Target, a DUF3253 domain-containing protein from Devosiaceae (possibly one domain of it): MRKPNQTERNALAMVKRCGGSYCPSQDACAEPFIMDTLNGLVRKKYLSVSAEDGAPPMFKLTAYGEREAVNG

Starting nanobody, numbered sequentially along the chain: QVQLVESGGGSVQAGGSLRLSCAASGSVSSIDYMGWFRQAPGKEREGVAALRTDDGSTYYANSVKGRFTVSLDNAKNTVYLQMNSLKPEDTALYYCAAIVFGPGGYRKYKVHSYWGQGTQVTVSA

This is the structural model for those sequences.
């Protein structure tokens, strides 16, 4: 499993600054572009994602994501 | 801060091509994505194409896949949008954007977005 690259580390730090959870729909202008990075972090198990029917997705740091987040 | 300057817009007939350019200056090393949005009259602004600066990964809206190509010249900090096989529905004001995951200044927004002034693209039937 590949370690996070710089963009992925920047995104993890951003989620940590948000208190460990982040909802991309709150950044609607950026949302279509940043989803690739967030979904990649879910595949690498640094984030988890949840959504109920009709609700926007919420990304959360895993324990592994917490260890990888820097100055977040 | 990041400043963006767009160029290359204009009018063409359907089937034609245009190339947009966007030069970035300022704190360019902090940029995580560069890309293009567009807004047509009476429609909401939509993401068109973007490039992740660290690995060159690209995003394209479904409506432009196969016709538009985004590219980055790192030496010039310039992102390009090559638009081929243009259709009247591509008519819009096209904005260059830079997206930064760095510390957010806005409570509502967790990323920073920087925008150019926009360049008009008009495609006649």
């Amino acid at each position: 499993m590949r370690k996070p690259n710089q963009t992925e580390r920047n995104a993890l730090a951003m989620v940590k600054r948000c208190g460990g959870s982040y909802c991309p729909s709150q950044d609607a202008c950026a949302e279509p572009f940043i989803m690739d990075t967030l979904n990649g972090l879910v595949r690498k198990k640094y984030l988890s994602v949840s959504a109920e029917d009709g609700a926007p997705p919420m990304f959360k740091l895993t324990a592994y994501g917490e260890r990888e987040a820097v100055n977040g | 801060q990041v400043q963006l300057v767009e160029s290359g817009g204009g009018s063409v007939q359907a089937g034609g091509s245009l190339r947009l350019s966007c030069a970035a200056s300022g704190s360019v090393s902090s940029i995580d994505y560069m890309g293009w949005f567009r807004q047509a009259p009476g429609k909401e602004r939509e993401g068109v194409a973007a490039l992740r600066t660290d690995d060159g990964s690209t995003y394209y809206a479904n409506s432009v896949k196969g016709r538009f190509t985004v590219s980055l010249d790192n030496a010039k900090n310039t992102v390009y949008l090559q638009m081929n096989s243009l259709k009247p529905e591509d008519t819009a004001l096209y904005y260059c954007a830079a997206i930064v995951f760095g510390p957010g200044g806005y409570r509502k927004y967790k990323v920073h977005s920087y925008w150019g002034q926009g360049t008009q693209v008009t495609v006649s039937a």

The target site was mostly helical, with one stretch from Thr7 to Cys18 and another from Gln26 to Thr37, bordered by the loop residues Asn5, Tyr22 and Asp27. Every effect reported here, like every structure, comes from a computed prediction of the interface rather than a measurement. All changes were made in the binder, each step building on the current lead, initially the starting nanobody.

Step 1 changed Asp32 to Tyr in CDR1 and Pro103 to Thr in CDR3, and scored far below the start. Asp32 had hydrogen-bonded to target Asn10 and rested on Thr7, while Pro103 lay against target Arg17. The variant had no reliable pose. A bulky ring may fit poorly in the aspartate's polar niche, although the two effects were not separated.

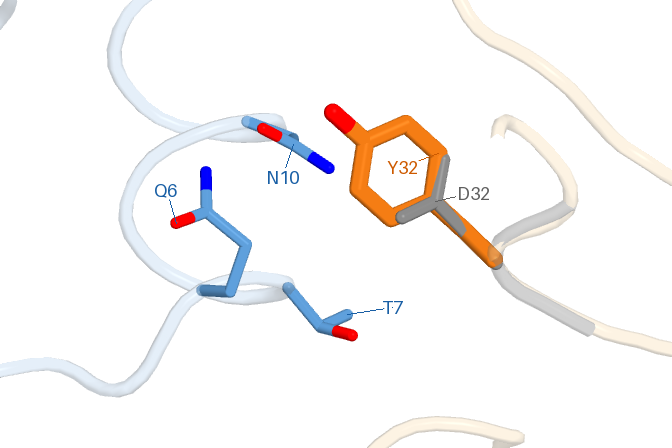
Asp32 to Tyr, overlaid on the earlier pose by target Thr7 and Asn10, with the old side chain gray, the new orange and target residues blue. In every panel, a dashed line is a polar contact in that particular model; the text goes by what most predictions agree on, which may be fewer bonds.

Step 2, Ile99 to Val with Lys110 to Pro in CDR3, was disfavored by the calculation. Ile99 had contacted target Ala30, and Lys110 target Asp27. The binding mode became uncertain; valine's shorter reach or proline's constraint on the backbone could have been responsible.

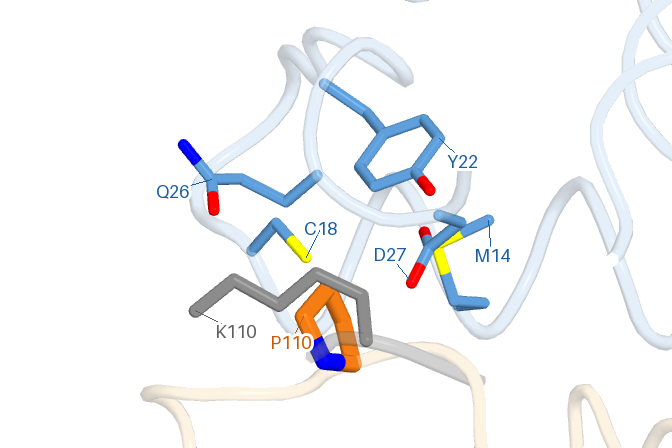
Lys110 to Pro near target Tyr22, Gln26 and Asp27.

Step 3 combined Tyr59 to Phe in CDR2 with Phe101 to Ile in CDR3 and scored far below the current lead. Tyr59 had leaned on target Phe33. The Phe101 ring had spanned both helical stretches, touching target Thr7, Asn10, Ala11, Met14, Ile34 and Thr37. No dependable pose emerged, perhaps because isoleucine, though hydrophobic, cannot cover so broad a surface.

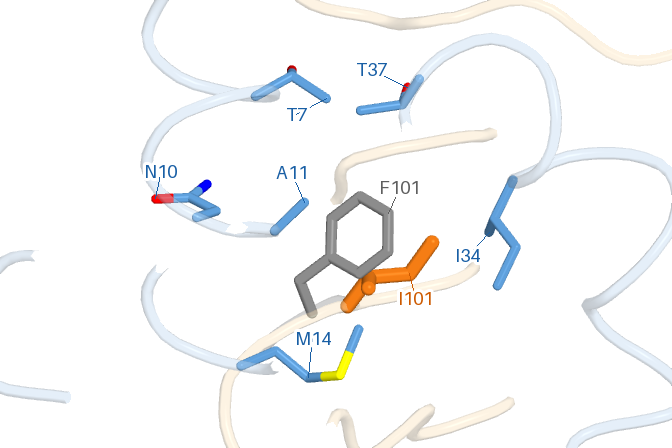
Phe101 to Ile, overlaid on the earlier pose among target Ala11, Met14 and Ile34.

In step 4, Gly35 to Arg in CDR1 and Tyr59 to Trp were strongly disfavored. Gly35 had made no consistent target contact, and the variant could not be placed with confidence. Either enlargement might have crowded the binder residues surrounding target Phe33.

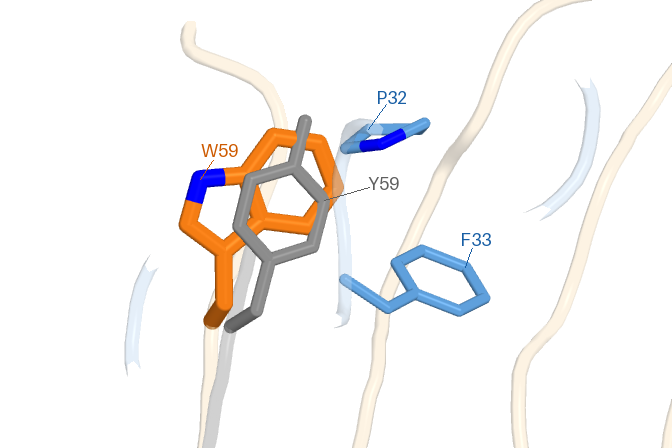
Tyr59 to Trp, overlaid on the earlier pose beside target Pro32 and Phe33.

Step 5 paired Ile99 to Val with Phe101 to Asp and fell far below the current lead. The pose was again unresolved. Besides trimming the side chain facing target Ala30, the pair put a charge where a ring had met target Met14 and Ile34, probably a costly place to bury a carboxylate.

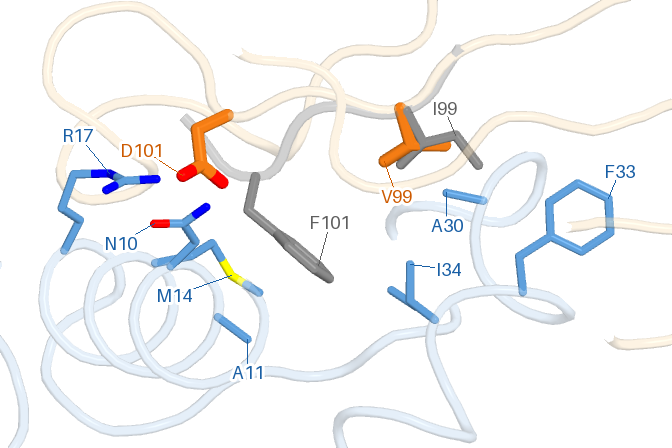
Phe101 to Asp and Ile99 to Val, overlaid on the earlier pose near target Met14, Ala30 and Ile34.

Pro103 to Ser and Lys110 to Ile, in step 6, scored below the current lead. The original residues had contacted target Arg17 and Asp27, respectively. With no trustworthy pose to inspect, a change in CDR3 shape was only a possible explanation.

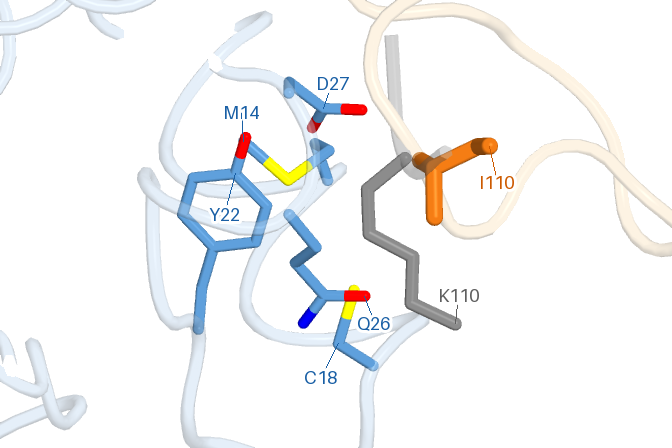
Lys110 to Ile near target Met14, Tyr22 and Asp27.

Step 7 changed Lys110 to Gly alone, which scored above the start and became the current lead. Lysine had pressed against target Asp27, whereas glycine only grazed Met14, Cys18, Tyr22 and Asp27. Removing the side chain may have let the loop settle more comfortably. A need for little bulk or a flexible backbone would also fit the earlier paired results with proline and isoleucine.

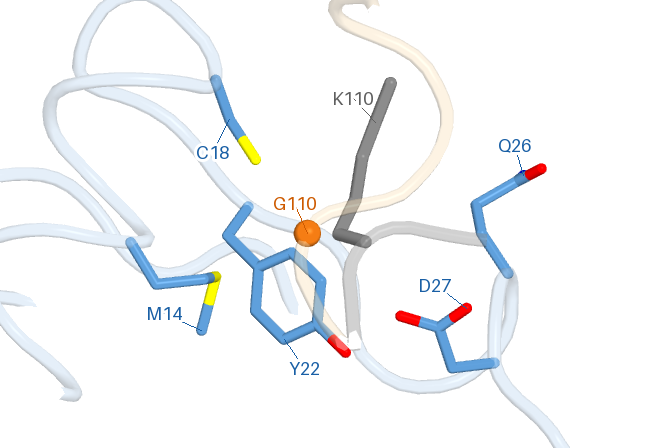
Lys110 to Gly among target Met14, Cys18, Tyr22 and Asp27.

Step 8, Tyr33 to Asn in CDR1 with Phe101 to His, was heavily disfavored. Binder Tyr33 had packed against target Phe33 and Ile34 while hydrogen-bonding to Thr37 and the Phe33 backbone. Both large aromatics gave way to smaller, more polar groups, which plausibly explained the absence of a settled pose.

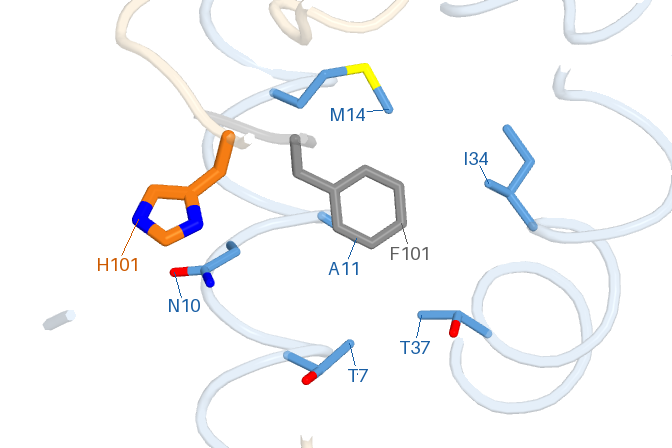
Phe101 to His, overlaid on the earlier pose near target Met14, Ile34 and Thr37.

Step 9 changed Arg52 to Glu and Asp54 to Met in CDR2, scoring far below the current lead. Glu52 still touched target Thr7 but lost arginine's salt bridge to Asp36 and hydrogen bond to Thr37. Met54 lay against target Gln6 instead of hydrogen-bonding to Thr7. The pose shifted, parting binder Tyr59 from target Pro32 and binder Phe101 from target Thr37. Charge repulsion from target Asp36 was a likely contributor.

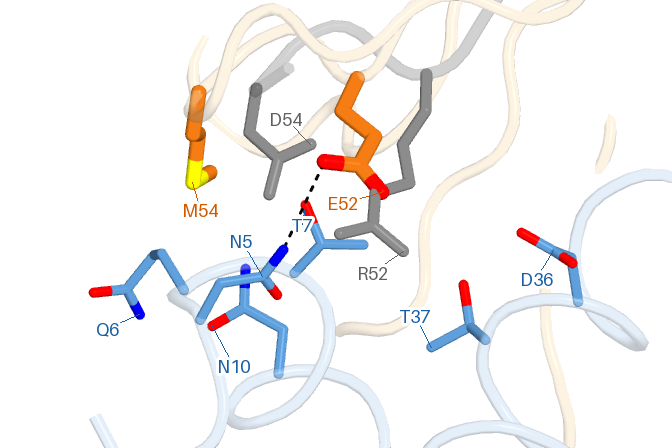
Arg52 to Glu and Asp54 to Met near target Gln6, Thr7, Asp36 and Thr37.

The calculation strongly disfavored step 10, Phe101 to Ser with Ser113 to Val in CDR3. Ser113 had only brushed target Ala30, whereas Phe101 had been extensively packed. No credible pose was found, and loss of the ring seemed the likelier cause.

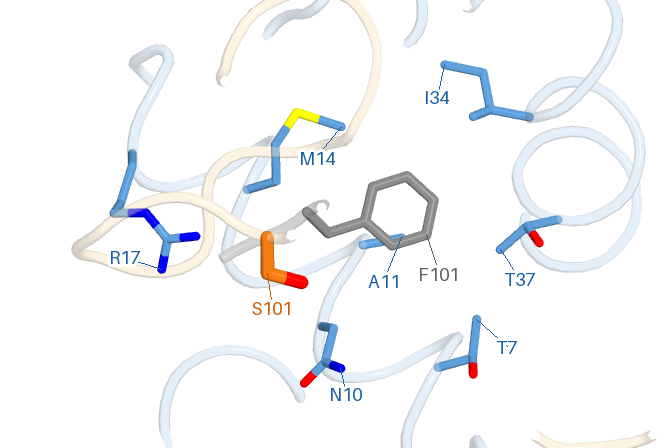
Phe101 to Ser, overlaid on the earlier pose near target Ala11, Met14 and Ile34.

Step 11 brought together Tyr33 to Asn and Tyr59 to Phe and scored far below the current lead. Asn33 kept the packing and backbone hydrogen bond with target Phe33 but no longer reached Ile34 or Thr37. Phe59 merely skimmed target Pro32, where tyrosine had packed on both Pro32 and Phe33. Nearby, binder Arg52 traded target Thr7 and Thr37 for a salt bridge to Glu8. Binder Asp54 moved from target Thr7 to Asn5, and binder Asp32 gained a hydrogen bond to Thr7. These new contacts apparently did not make up for those lost.

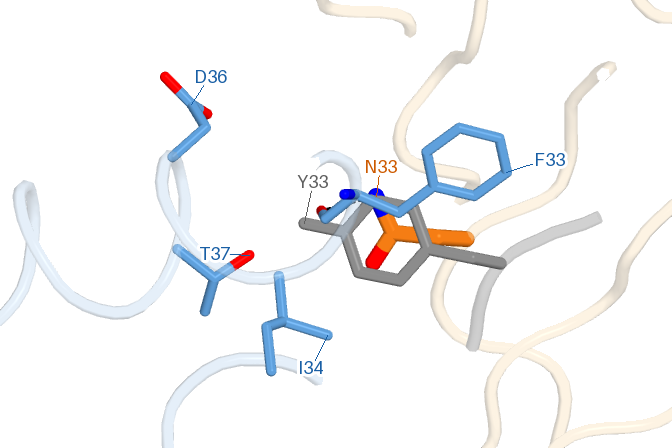
Tyr33 to Asn beside target Phe33, Ile34 and Thr37.

In step 12, Asp54 to His and Val111 to Gln in CDR3 were strongly disfavored. Asp54 had hydrogen-bonded to target Thr7, and Val111 had sat against target Met14 and Asp27. The variant's placement was uncertain, and either larger side chain could have disturbed a close fit.

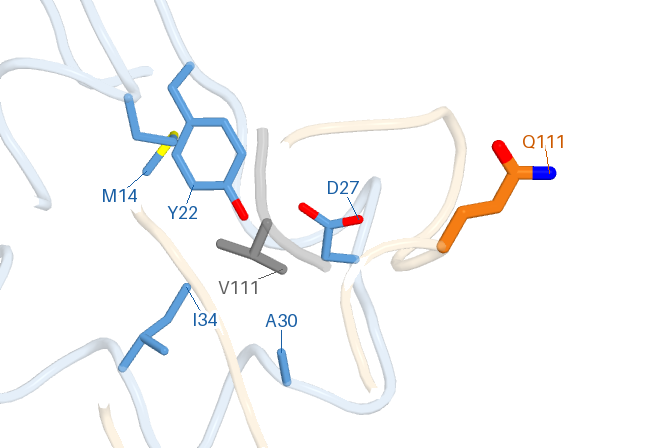
Val111 to Gln, overlaid on the earlier pose near target Met14 and Asp27.

Step 13, Pro103 to Glu, scored about level with the current lead and was not kept. Like proline in this design, glutamate made only glancing contact with target Arg17. The opposite charges formed no salt bridge, and the proline ring appeared dispensable.

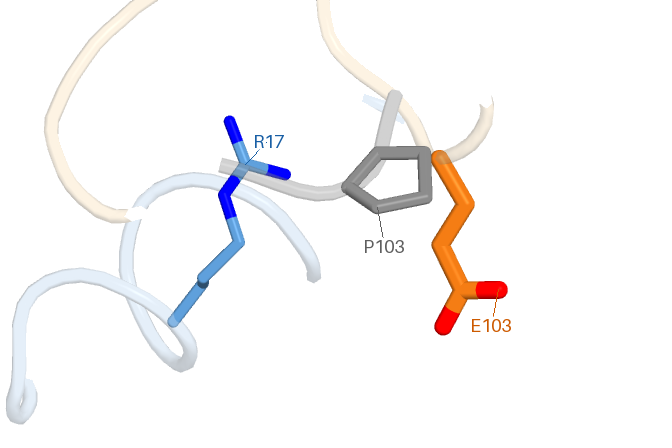
Pro103 to Glu beside target Arg17.

Step 14 changed Ile99 to Met and Tyr109 to Arg in CDR3, with essentially no effect, and neither was retained. Methionine preserved isoleucine's packing on target Ala30 and Phe33, suggesting room for another sizable aliphatic group. Arg109 packed against target Cys18, where tyrosine had lightly touched Cys18 and Gln26, and binder Val111 gained contact with target Ala30.

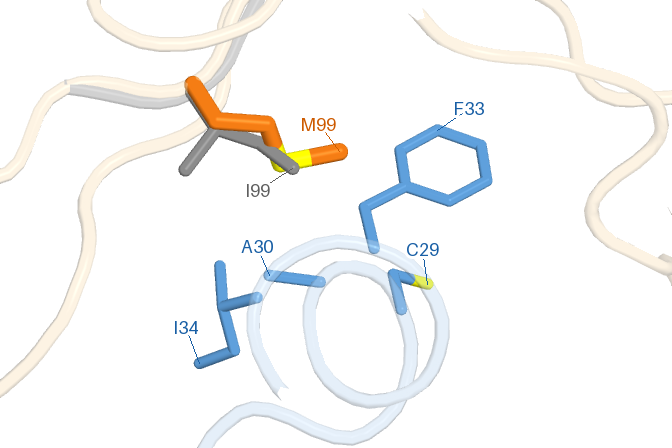
Ile99 to Met near target Ala30 and Phe33.

Step 15, Pro103 to Arg with His112 to Ile in CDR3, was favored by the calculation and became the current lead. Where proline had just brushed target Arg17, Arg103 made a backbone hydrogen bond to it, and also packed against and hydrogen-bonded to target Asn10. Neither residue at binder position 112 held a steady target contact. Arginine's long reach offered the more visible explanation, though it was not tested alone.

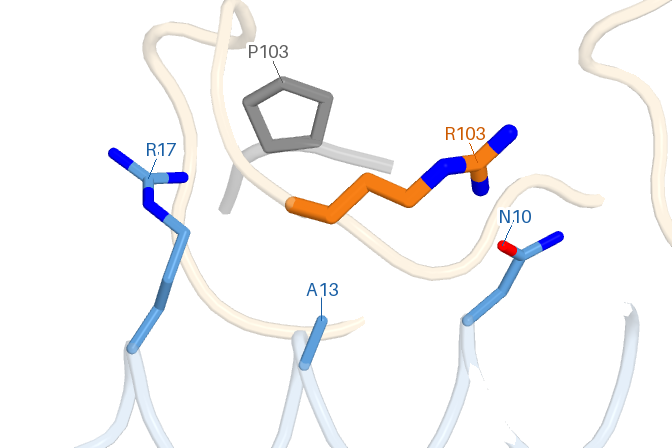
Pro103 to Arg near target Asn10, Ala13 and Arg17.

Asp32 to Leu and Val111 to Asn, in step 16, scored far below the current lead, and no convincing pose remained. Leucine's side chain could not reproduce the hydrogen bond to target Asn10. Valine had packed on target Asp27 and bonded to it through the backbone, an arrangement that a polar replacement may have unsettled.

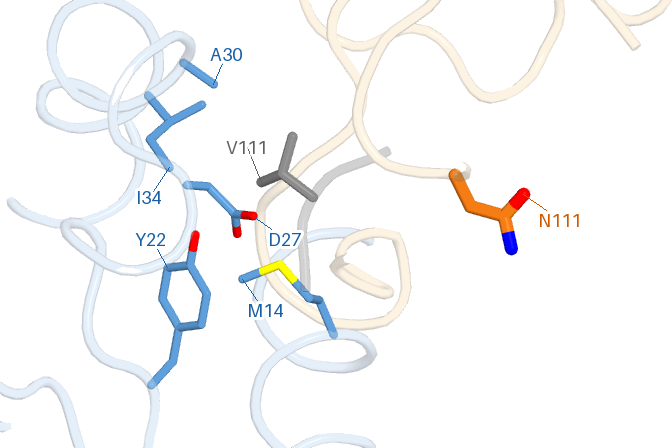
Val111 to Asn, overlaid on the earlier pose near target Met14 and Asp27.

Step 17 changed Gly105 to Ser and Ser113 to Val in CDR3; it scored above the current lead and replaced it. Ser105 lightly touched target Arg17, where glycine had no stable contact, and position 113 went from grazing target Ala30 to grazing Cys29. Binder Gly104 gained a backbone hydrogen bond to target Arg17, hinting at a better-seated loop, but neither change could be credited individually.

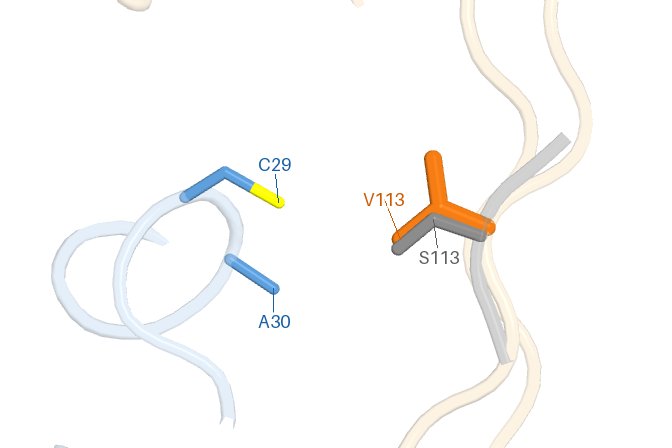
Ser113 to Val near target Cys29 and Ala30.

This design was the best overall, scoring far above the start with a confidently predicted interface. It carried Pro103 to Arg, Gly105 to Ser, Lys110 to Gly, His112 to Ile and Ser113 to Val, all in CDR3.

Final nanobody: QVQLVESGGGSVQAGGSLRLSCAASGSVSSIDYMGWFRQAPGKEREGVAALRTDDGSTYYANSVKGRFTVSLDNAKNTVYLQMNSLKPEDTALYYCAAIVFGRGSYRKYGVIVYWGQGTQVTVSA

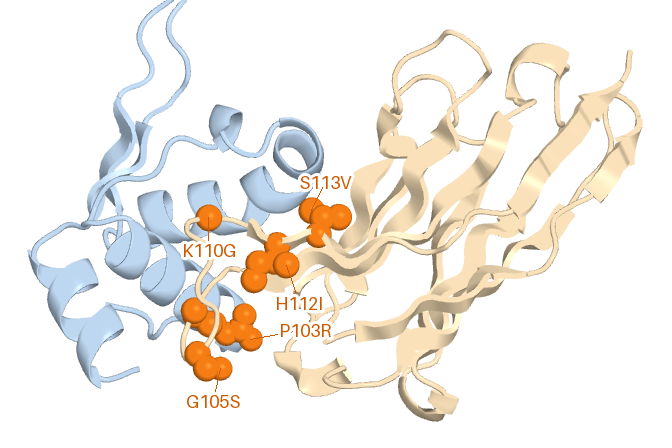
The final complex, with the target pale blue, the binder pale orange and side chains differing from the start as orange spheres.

Overall, the predictions favored a hydrophobic center with aromatic binder residues: Phe101 across target Ala11, Met14 and Ile34, and Tyr33 and Tyr59 around target Phe33. Binder Phe37, Ala50, Trp115 and an aliphatic residue at 99 completed the cover of target Cys29, Ala30 and Phe33. At the polar edge, they favored keeping binder Arg52 opposite target Asp36, and the short acidic Asp32 and Asp54 at target Asn10 and Thr7. In CDR3, the preferred design had glycine at 110, a compact valine at 111 against target Asp27, arginine at 103 reaching target Asn10, and backbone hydrogen bonds to target Arg17. The predictions argued against shrinking or polarizing the central aromatics, reversing the charge at 52, replacing the two aspartates, adding bulk at 35 or 59, and placing polar amides at 111, although each of these cautions rested on paired changes.